Client: A lone tryptophan sits among the leucines, valines and lysines of this site on a bacterial nicotinamide-nucleotide adenylyltransferase.

The target sequence is: MANKFTCLFPGRFQPFHNGHMLVVKGMAKLCGKLVVAIGSSDKSGTPENPFTAEERRDMIQRALQGEDIIPAFDVTFIMVPDMDSDEAWAKAVLEAAGGEVHQVWTGNPATKAPFLALGKEVKDIKEVPGVSATGVRAKMKEGGDWKAKVPDEVAATISALNGVERVKGNG

Our first baseline, a 69-residue minibinder, is: MSEEEEFFRRMADELERFFEERLGRRVRAHLFREKGLYLAILEDADSGDILAIIFVDEDDFERILEEFQ

Structure prediction before any mutation:
């Protein structure tokens, strides 16, 4: 059955990892259109936020191209900076999306609440065991096997950017 | 059909049966894999409503079924 819903996937994506990729694969099968909302778009150059919003968009786009999701499936990227409140942020996301958003897919309670308050259906993603962006950055910092935790295209982009040095505070 | 595809089909069938019995709805399970991670998305087969989005590994599969008993 074809699903005509526009689905929103919000996150920082610092970096996009294998858990995110699985969610997007599911969204590509079950949604009519995907809006990827890159949050904290005004943050970069620190160990906690090593990559610019444009670098993060490039990583995600390359990963989805590698899976033949882009351009076959309608994917739009929006970038939204930090705001004074979660409510203001959620409103800004919906404005930037530019069209109707039917479902928000998230595992973050801080994201779920304001979108519910704005009348959006929220699909709760149950915890991603063993993979988180914080965990990936920790492995990068300590010299662990972080490439195994992200799509190959993301690993290649991080390597080309010397991204490990950014996470260590040297970039 | 590969052994991995056969495994996924059987797991999807089990999830569908389990949730159909518990929810009284027709359920379609979609399974996805990425570098050792698995995702199950359970859909109401009639309405298209997304009933659950769950990360799963082989050991957690039995635990998930027990939690819905």
């Amino acid at each position: 059955m074809a699903n005509k819903f526009t689905c929103l996937f919000p996150g920082r994506f610092q970096p996009f990892h294998n858990g995110h990729m699985l969610v997007v694969k599911g969204m590509a099968k079950l949604c009519g259109k995907l809006v990827v909302a890159i949050g904290s778009s005004d943050k970069s150059g620190t160990p906690e936020n090593p990559f610019t919003a444009e670098e993060r968009r490039d990583m995600i786009q390359r990963a989805l191209q590698g899976e033949d999701i882009i351009p076959a499936f309608d994917v739009t990227f929006i970038m939204v900076p930090d705001m004074d409140s979660d409510e203001a942020w959620a409103k800004a996301v919906l404005e930037a999306a530019g069209g109707e958003v039917h479902q928000v897919w998230t595992g973050n309670p801080a994201t779920k609440a304001p979108f519910l308050a704005l009348g959006k259906e929220v699909k709760d993603i149950k915890e991603v065991p063993g993979v988180s962006a914080t965990g990936v950055r920790a492995k990068m910092k300590e010299g662990g096997d972080w490439k195994a935790k992200v799509p190959d295209e993301v690993a290649a982009t991080i390597s080309a950017l010397n991204g490990v040095e950014r996470v260590k505070g040297n970039g | 059909m590969s052994e991995e595809e056969e495994f996924f089909r059987r797991m999807a069938d089990e999830l569908e049966r389990f949730f159909e019995e518990r929810l009284g709805r027709r359920v379609r399970a979609h399974l996805f894999r990425e570098k050792g991670l698995y995702l199950a998305i359970l859909e109401d087969a009639d309405s298209g409503d997304i009933l659950a989005i769950i990360f799963v590994d082989e050991d957690d599969f039995e635990r998930i079924l027990e939690e819905f008993q």

Consultant: The binder meets the site with three strands and their loops. Every structure and change in binding here comes from computation, not measurement.

Client: How does the design with Arg33Gln, Tyr38Val and Ile53Ala fare against the baseline?

Consultant: It is predicted to fare far worse, with no reliable bound arrangement. In the baseline, binder Ile53 rests against target Trp105 and Ile125 and pairs backbones with Lys126. Alanine probably leaves that greasy patch uncovered, though the other mutations may contribute.

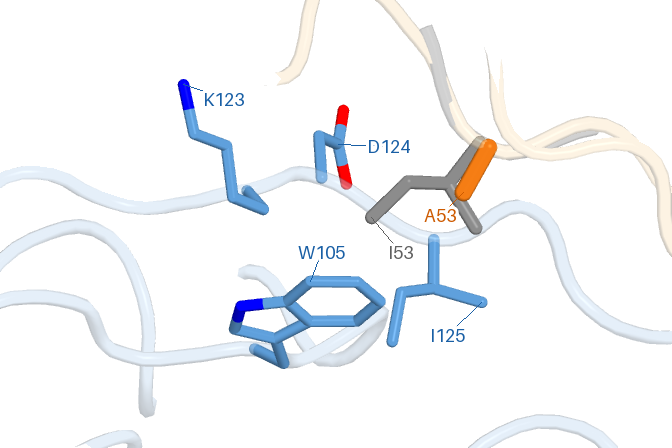
Ile53Ala beside target Trp105 and Ile125, with the old side chain gray, the new one orange and target residues blue. Only one of the repeated predictions is pictured each time, with dashes for its possible hydrogen bonds; the text follows the consensus of the predictions, so the two can differ.

Client: What is the expected effect of Ile54Ala with Phe55Ile?

Consultant: They are expected to enhance binding, and become part of the baseline. Binder Ile55 touches less of the target than phenylalanine does, but gains backbone hydrogen bonds with target Lys126 and Val128, while binder Val56 reaches Val128. Position 54 only grazes Lys126 either way. Smaller side chains may let the backbones draw together.

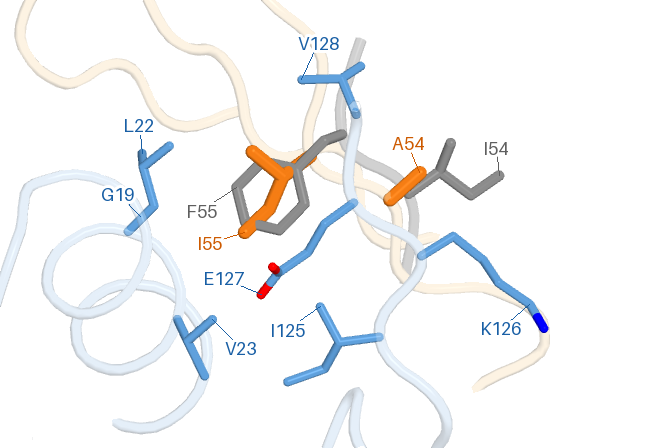
Phe55Ile and Ile54Ala near target Gly19, Ile125, Lys126 and Val128.

Client: Should His30Phe, Ala54Tyr and Ile55His go into affinity maturation?

Consultant: No; they seem to undermine modelled binding severely, leaving the binder's placement uncertain. Polar histidine may suit the space by target Gly19 and Ile125 poorly, but the other new rings could also interfere.

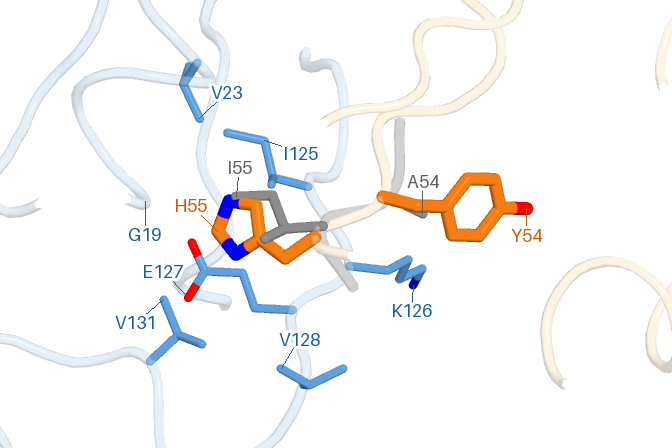
Ile55His and Ala54Tyr, laid onto the earlier pose, near target Gly19, Ile125 and Lys126.

Client: How do Glu34Leu, Leu39Ala and Ala52Asp compare?

Consultant: They fare better in the prediction, giving a new baseline. Binder Leu34 gives up glutamate's salt bridge to target Lys25, but keeps touching Asn18, Met21 and Leu22 and removes a negative charge near target Glu67. Binder Ala39 still meets Leu22, and Asp52 adds a salt bridge to target Lys126. Any of these could help.

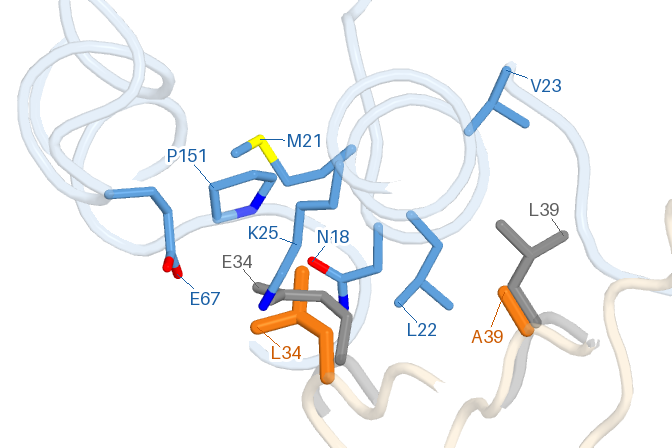
Glu34Leu and Leu39Ala near target Met21, Leu22, Lys25 and Glu67.

Client: What should I expect from Asp49Ala, Asp52Gln and Ala54Glu?

Consultant: Diminished binding is expected. The binder loses its salt bridges to target Lys123 and Lys126, and the new Glu54, which merely lies against Lys126, apparently cannot compensate.

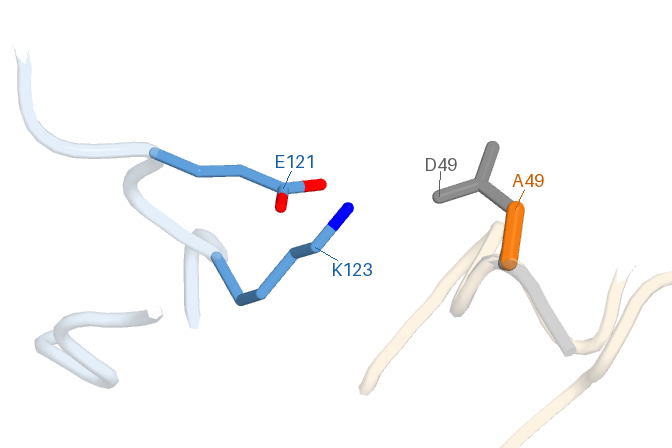
Asp49Ala near target Glu121 and Lys123.

Client: Are Phe32Leu and Asp49Gln worth carrying forward?

Consultant: No; predicted binding weakens. Binder Phe32 spans target Lys25, Gly26 and Lys29, whereas leucine reaches only Lys25. A flat ring plausibly suits the opening that glycine leaves on a helix. The salt bridge to target Lys123 also goes, so the cause may be shared.

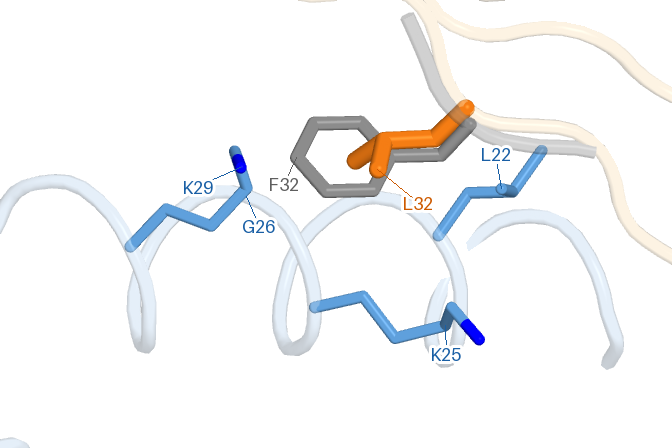
Phe32Leu near target Lys25, Gly26 and Lys29.

Client: How does the design with Phe32Tyr, Glu43Leu and Ile55Lys fare?

Consultant: Far worse, by prediction, and no convincing complex emerges. Binder Ile55 nestles against target Leu22 and Val23 in the baseline. Burying lysine's charge there is a likely cost, though it is not tested alone.

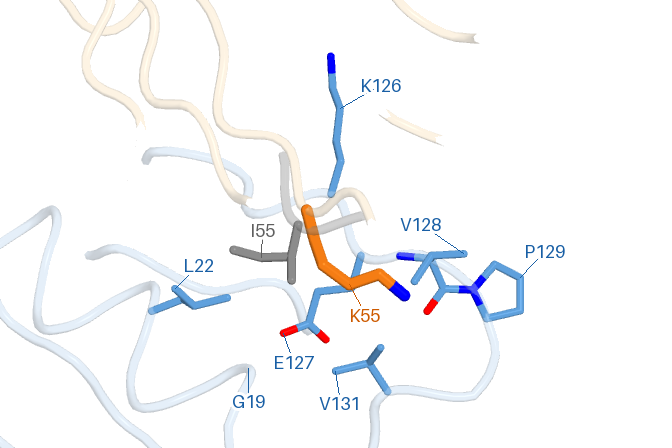
Ile55Lys, laid onto the earlier pose, near target Leu22, Glu127 and Val128.

Client: What would Arg33Ile and Glu43Lys do to binding?

Consultant: They are expected to diminish it greatly. Binder position 33 skims target Leu22 and Lys25 before and after, while Lys43 settles against target Leu30. Hydrogen bonds to target Lys29 and Lys147 disappear, but other contacts form, so the contacts don't explain so large a drop.

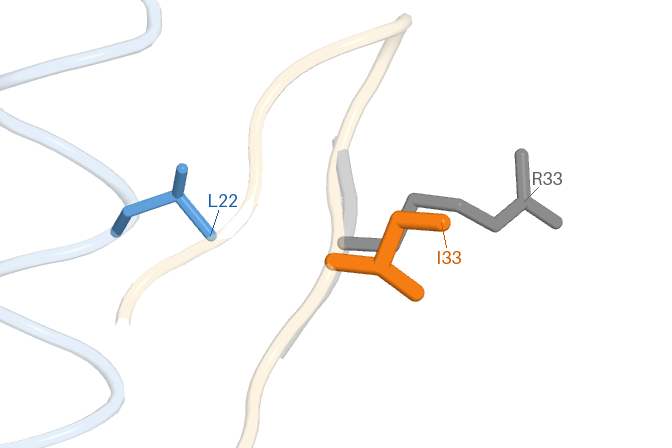
Arg33Ile beside target Leu22.

Client: Should we adopt Leu34Ser, Ile41Met and Ser47Ile?

Consultant: No; computed binding falls sharply. Binder Ser34 loses leucine's contacts with target Asn18 and Met21. Binder Met41 keeps target Gly26, Leu30 and Trp105 and adds Val23, while position 47 stays off the interface. Lost nonpolar cover at 34 or crowding at 41 could be responsible.

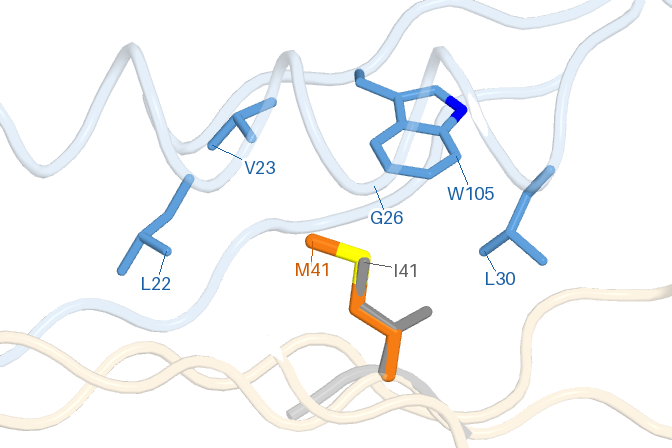
Ile41Met near target Val23, Gly26, Leu30 and Trp105.

Client: How do Leu34Phe, Ile50Val and Asp52Ser fare?

Consultant: About equally in the prediction, so the baseline stays. Binder Phe34 extends to target Lys25, Glu67 and Pro151, but Val50 loses target Leu30 and Ser52 drops the salt bridge to Lys126. Gains and losses may cancel.

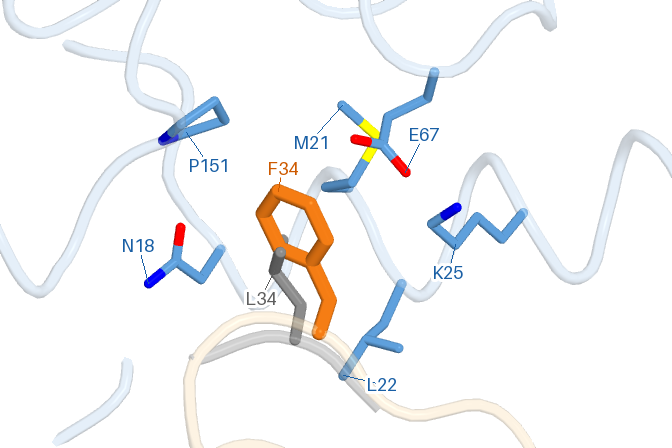
Leu34Phe near target Met21, Lys25, Glu67 and Pro151.

Client: What is expected of Lys35Asn, Ile41Tyr and Asp60Tyr?

Consultant: Much weaker predicted binding. Binder Lys35 forms a salt bridge with target Asp152 and hydrogen bonds to the backbone of Lys147 and Val150; asparagine keeps none of them. Binder Tyr41 also leaves isoleucine's place by target Gly26, Leu30 and Trp105, perhaps because it is too bulky.

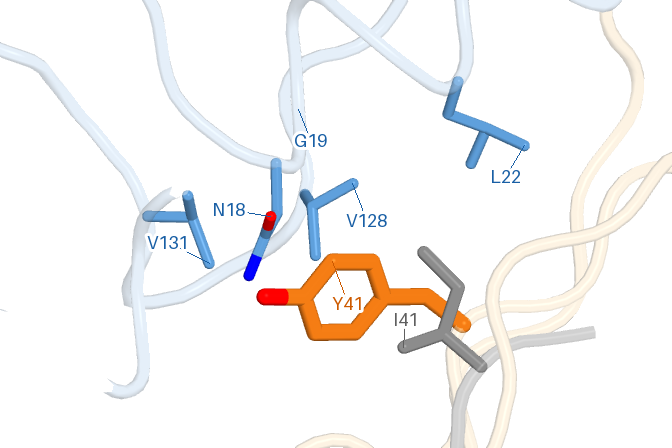
Ile41Tyr, with the old binder laid onto the new pose, near target Asn18, Leu22 and Val128.

Client: Do Glu43Val, Asp49Trp and Ile55Tyr belong in affinity maturation?

Consultant: No; they seem to damage modelled binding badly, and no dependable pose remains. Tyrosine may be too large for binder position 55 to pair with the target backbone, and tryptophan cannot replace the salt bridge to target Lys123.

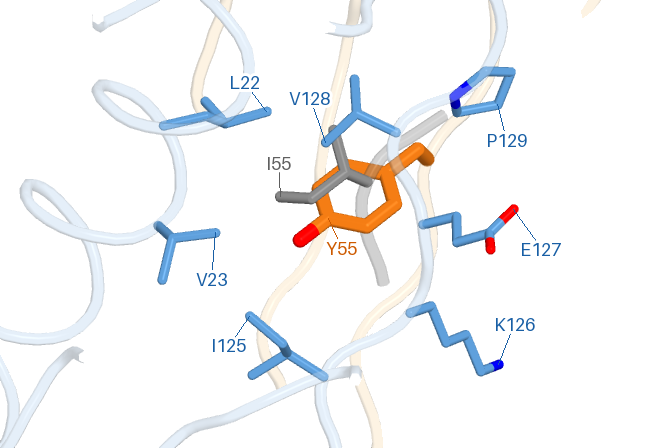
Ile55Tyr near target Leu22, Val23, Lys126 and Val128.

Client: How does the design with Ile41Glu, Glu43Asp and Ala54Pro compare?

Consultant: It is predicted to fare far worse, with no trustworthy placement. Binder Glu41 would bring charge against nonpolar target Leu30 and Trp105. Proline, which lacks a backbone hydrogen to donate, may also distort the binder's pairing strand.

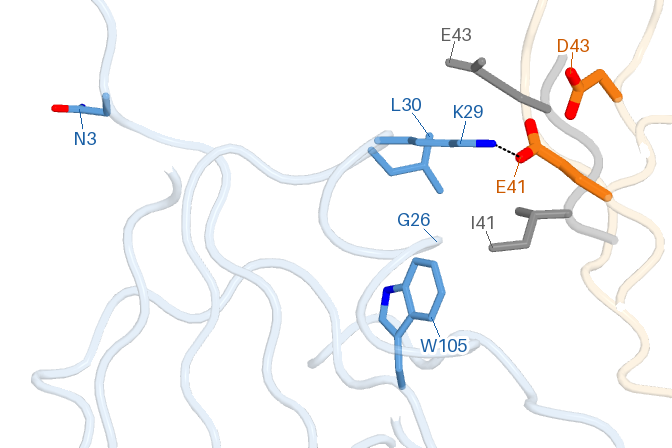
Ile41Glu and Glu43Asp near target Gly26, Leu30 and Trp105.

Client: What effect should Glu43Arg and Ile55Ala have?

Consultant: A large loss of binding is expected. The binder shifts, and Ala55 touches only target Val128, without isoleucine's backbone bonds or its contacts with Leu22 and Val23. Binder Arg43 gains a hydrogen bond to target Lys29's backbone. Alanine may be too small to seat the strand.

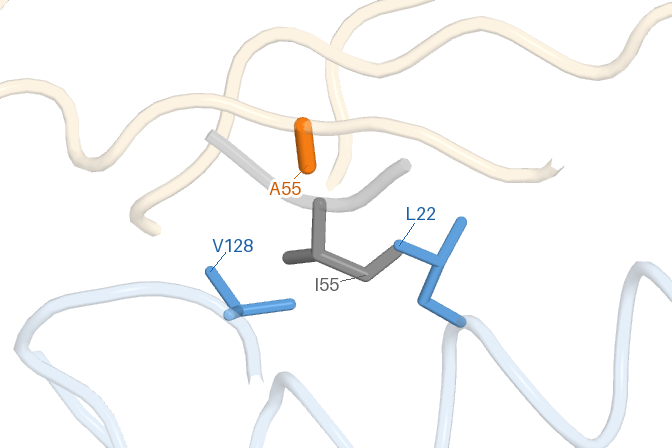
Ile55Ala, with the old binder laid onto the new pose, near target Leu22 and Val128.

Client: Should Leu15Met, Ala40Ile and Arg63Glu go forward?

Consultant: Yes; they seem to boost predicted binding, and they join the baseline. None of these positions steadily touches the target before or after, and contacts from binder His30 and Leu37 are lost, so the interface doesn't explain the gain. Better packing within the binder is one possibility.

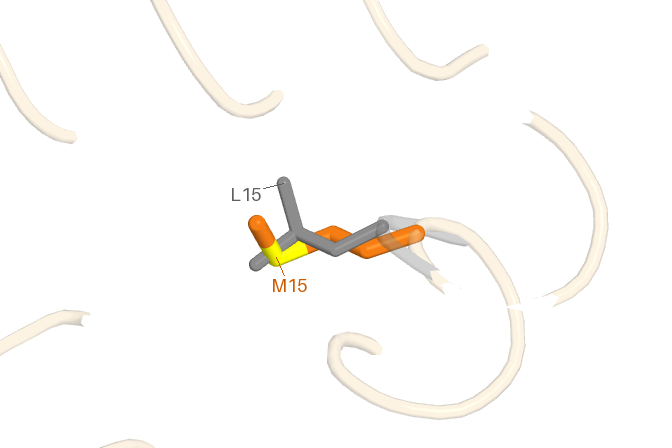
Leu15Met, with no target residue close enough to draw.

Client: How do Leu37Asn, Tyr38Phe and Ile55Ser fare?

Consultant: Far worse in the model, which cannot place the binder reliably. In the baseline, binder Leu37 meets target Asn18 and Val131, and Ile55 meets target Leu22 and Val23. Polar replacements probably sacrifice that packing.

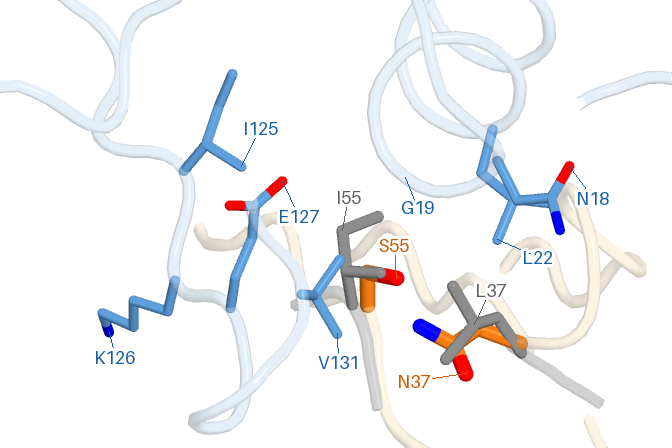
Ile55Ser and Leu37Asn, laid onto the earlier pose, near target Asn18, Leu22 and Val131.

Client: What is the likely effect of Leu34Asn with Ile55Asp?

Consultant: They are expected to diminish binding greatly, and the bound arrangement is unresolved. Both put polar groups where the binder covers target Leu22, and aspartate may also be repelled by target Glu127.

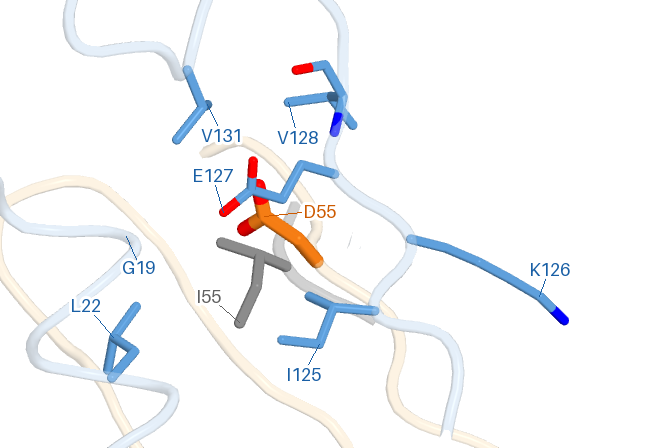
Ile55Asp, laid onto the earlier pose, near target Leu22, Ile125 and Glu127.

Client: Should we keep Asp49Met, Asp52Pro and Ile53Val?

Consultant: No; computed binding is far poorer. The salt bridges to target Lys123 and Lys126 vanish, although binder Val53 retains target Trp105 and Ile125 and adds a backbone bond to Asp124. Lost charge pairing or strain from proline may outweigh that addition.

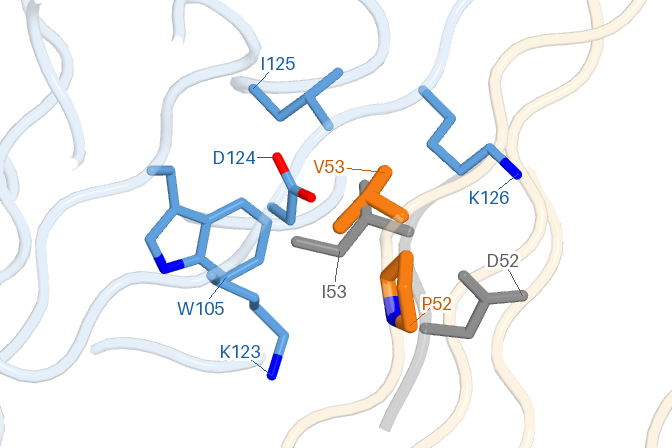
Ile53Val and Asp52Pro near target Trp105, Asp124 and Lys126.

Client: How does the design with Phe8Leu, Ile50Val and Leu65Met fare?

Consultant: It is predicted to fare better and becomes the baseline. Binder Val50 keeps target Trp105 and Lys123 but releases Leu30, which binder Glu43 now touches. Binder Leu37 regains target Leu22, while Ile41 loses Trp105. These trades don't clearly explain the gain; positions 8 and 65, off the interface, may act through the binder's fold.

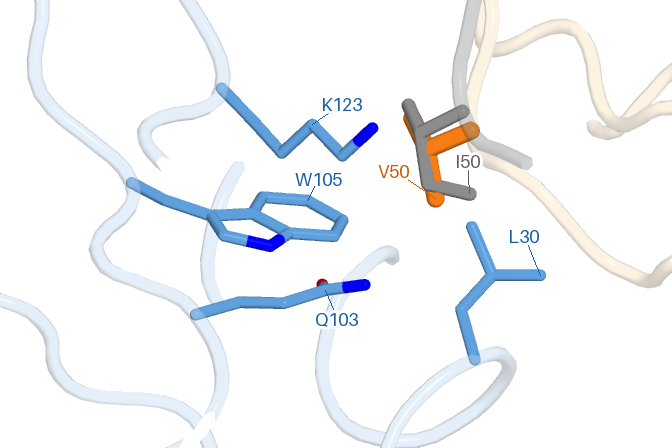
Ile50Val near target Leu30, Trp105 and Lys123.

Client: Which design is best overall?

Consultant: That baseline, which has a confidently modelled interface and is predicted to bind far better than the start. It carries Phe8Leu, Leu15Met, Glu34Leu, Leu39Ala, Ala40Ile, Ile50Val, Ala52Asp, Ile54Ala, Phe55Ile, Arg63Glu and Leu65Met.

Its sequence is: MSEEEEFLRRMADEMERFFEERLGRRVRAHLFRLKGLYAIILEDADSGDVLDIAIVDEDDFEEIMEEFQ

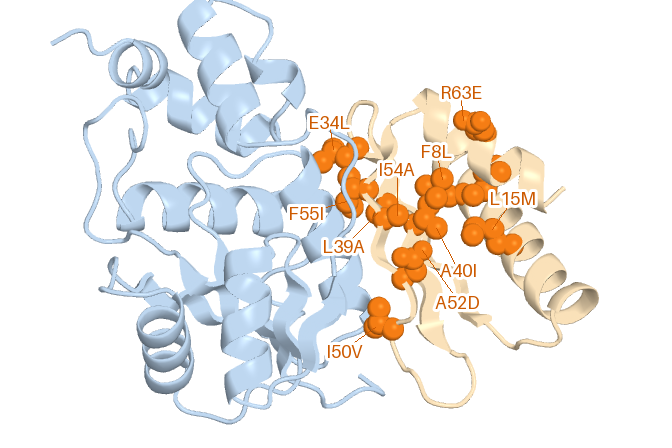
The whole final complex, with the target pale blue, the binder pale orange and side chains that differ from the start as orange spheres.

Client: So what does this target want from a binder?

Consultant: Because the mutations come in groups, each preference is an inference. The predictions favor a binder strand that pairs with the target backbone at Lys126 and Val128, with isoleucine at 53 against target Trp105 and at 55 against Leu22 and Val23. Along the target helix, they favor nonpolar binder residues: Phe32, leucine or perhaps phenylalanine at 34, Leu37 and Ile41. Around the rim they favor complementary charges, with binder Lys35 facing target Asp152, and binder Asp49 and Asp52 facing target Lys123 and Lys126.

The predictions argue against polar, tiny or aromatic residues at binder position 55, small polar ones at 34 and 37, charge or extra bulk at 41, proline in the pairing strand, and removing both rim aspartates together.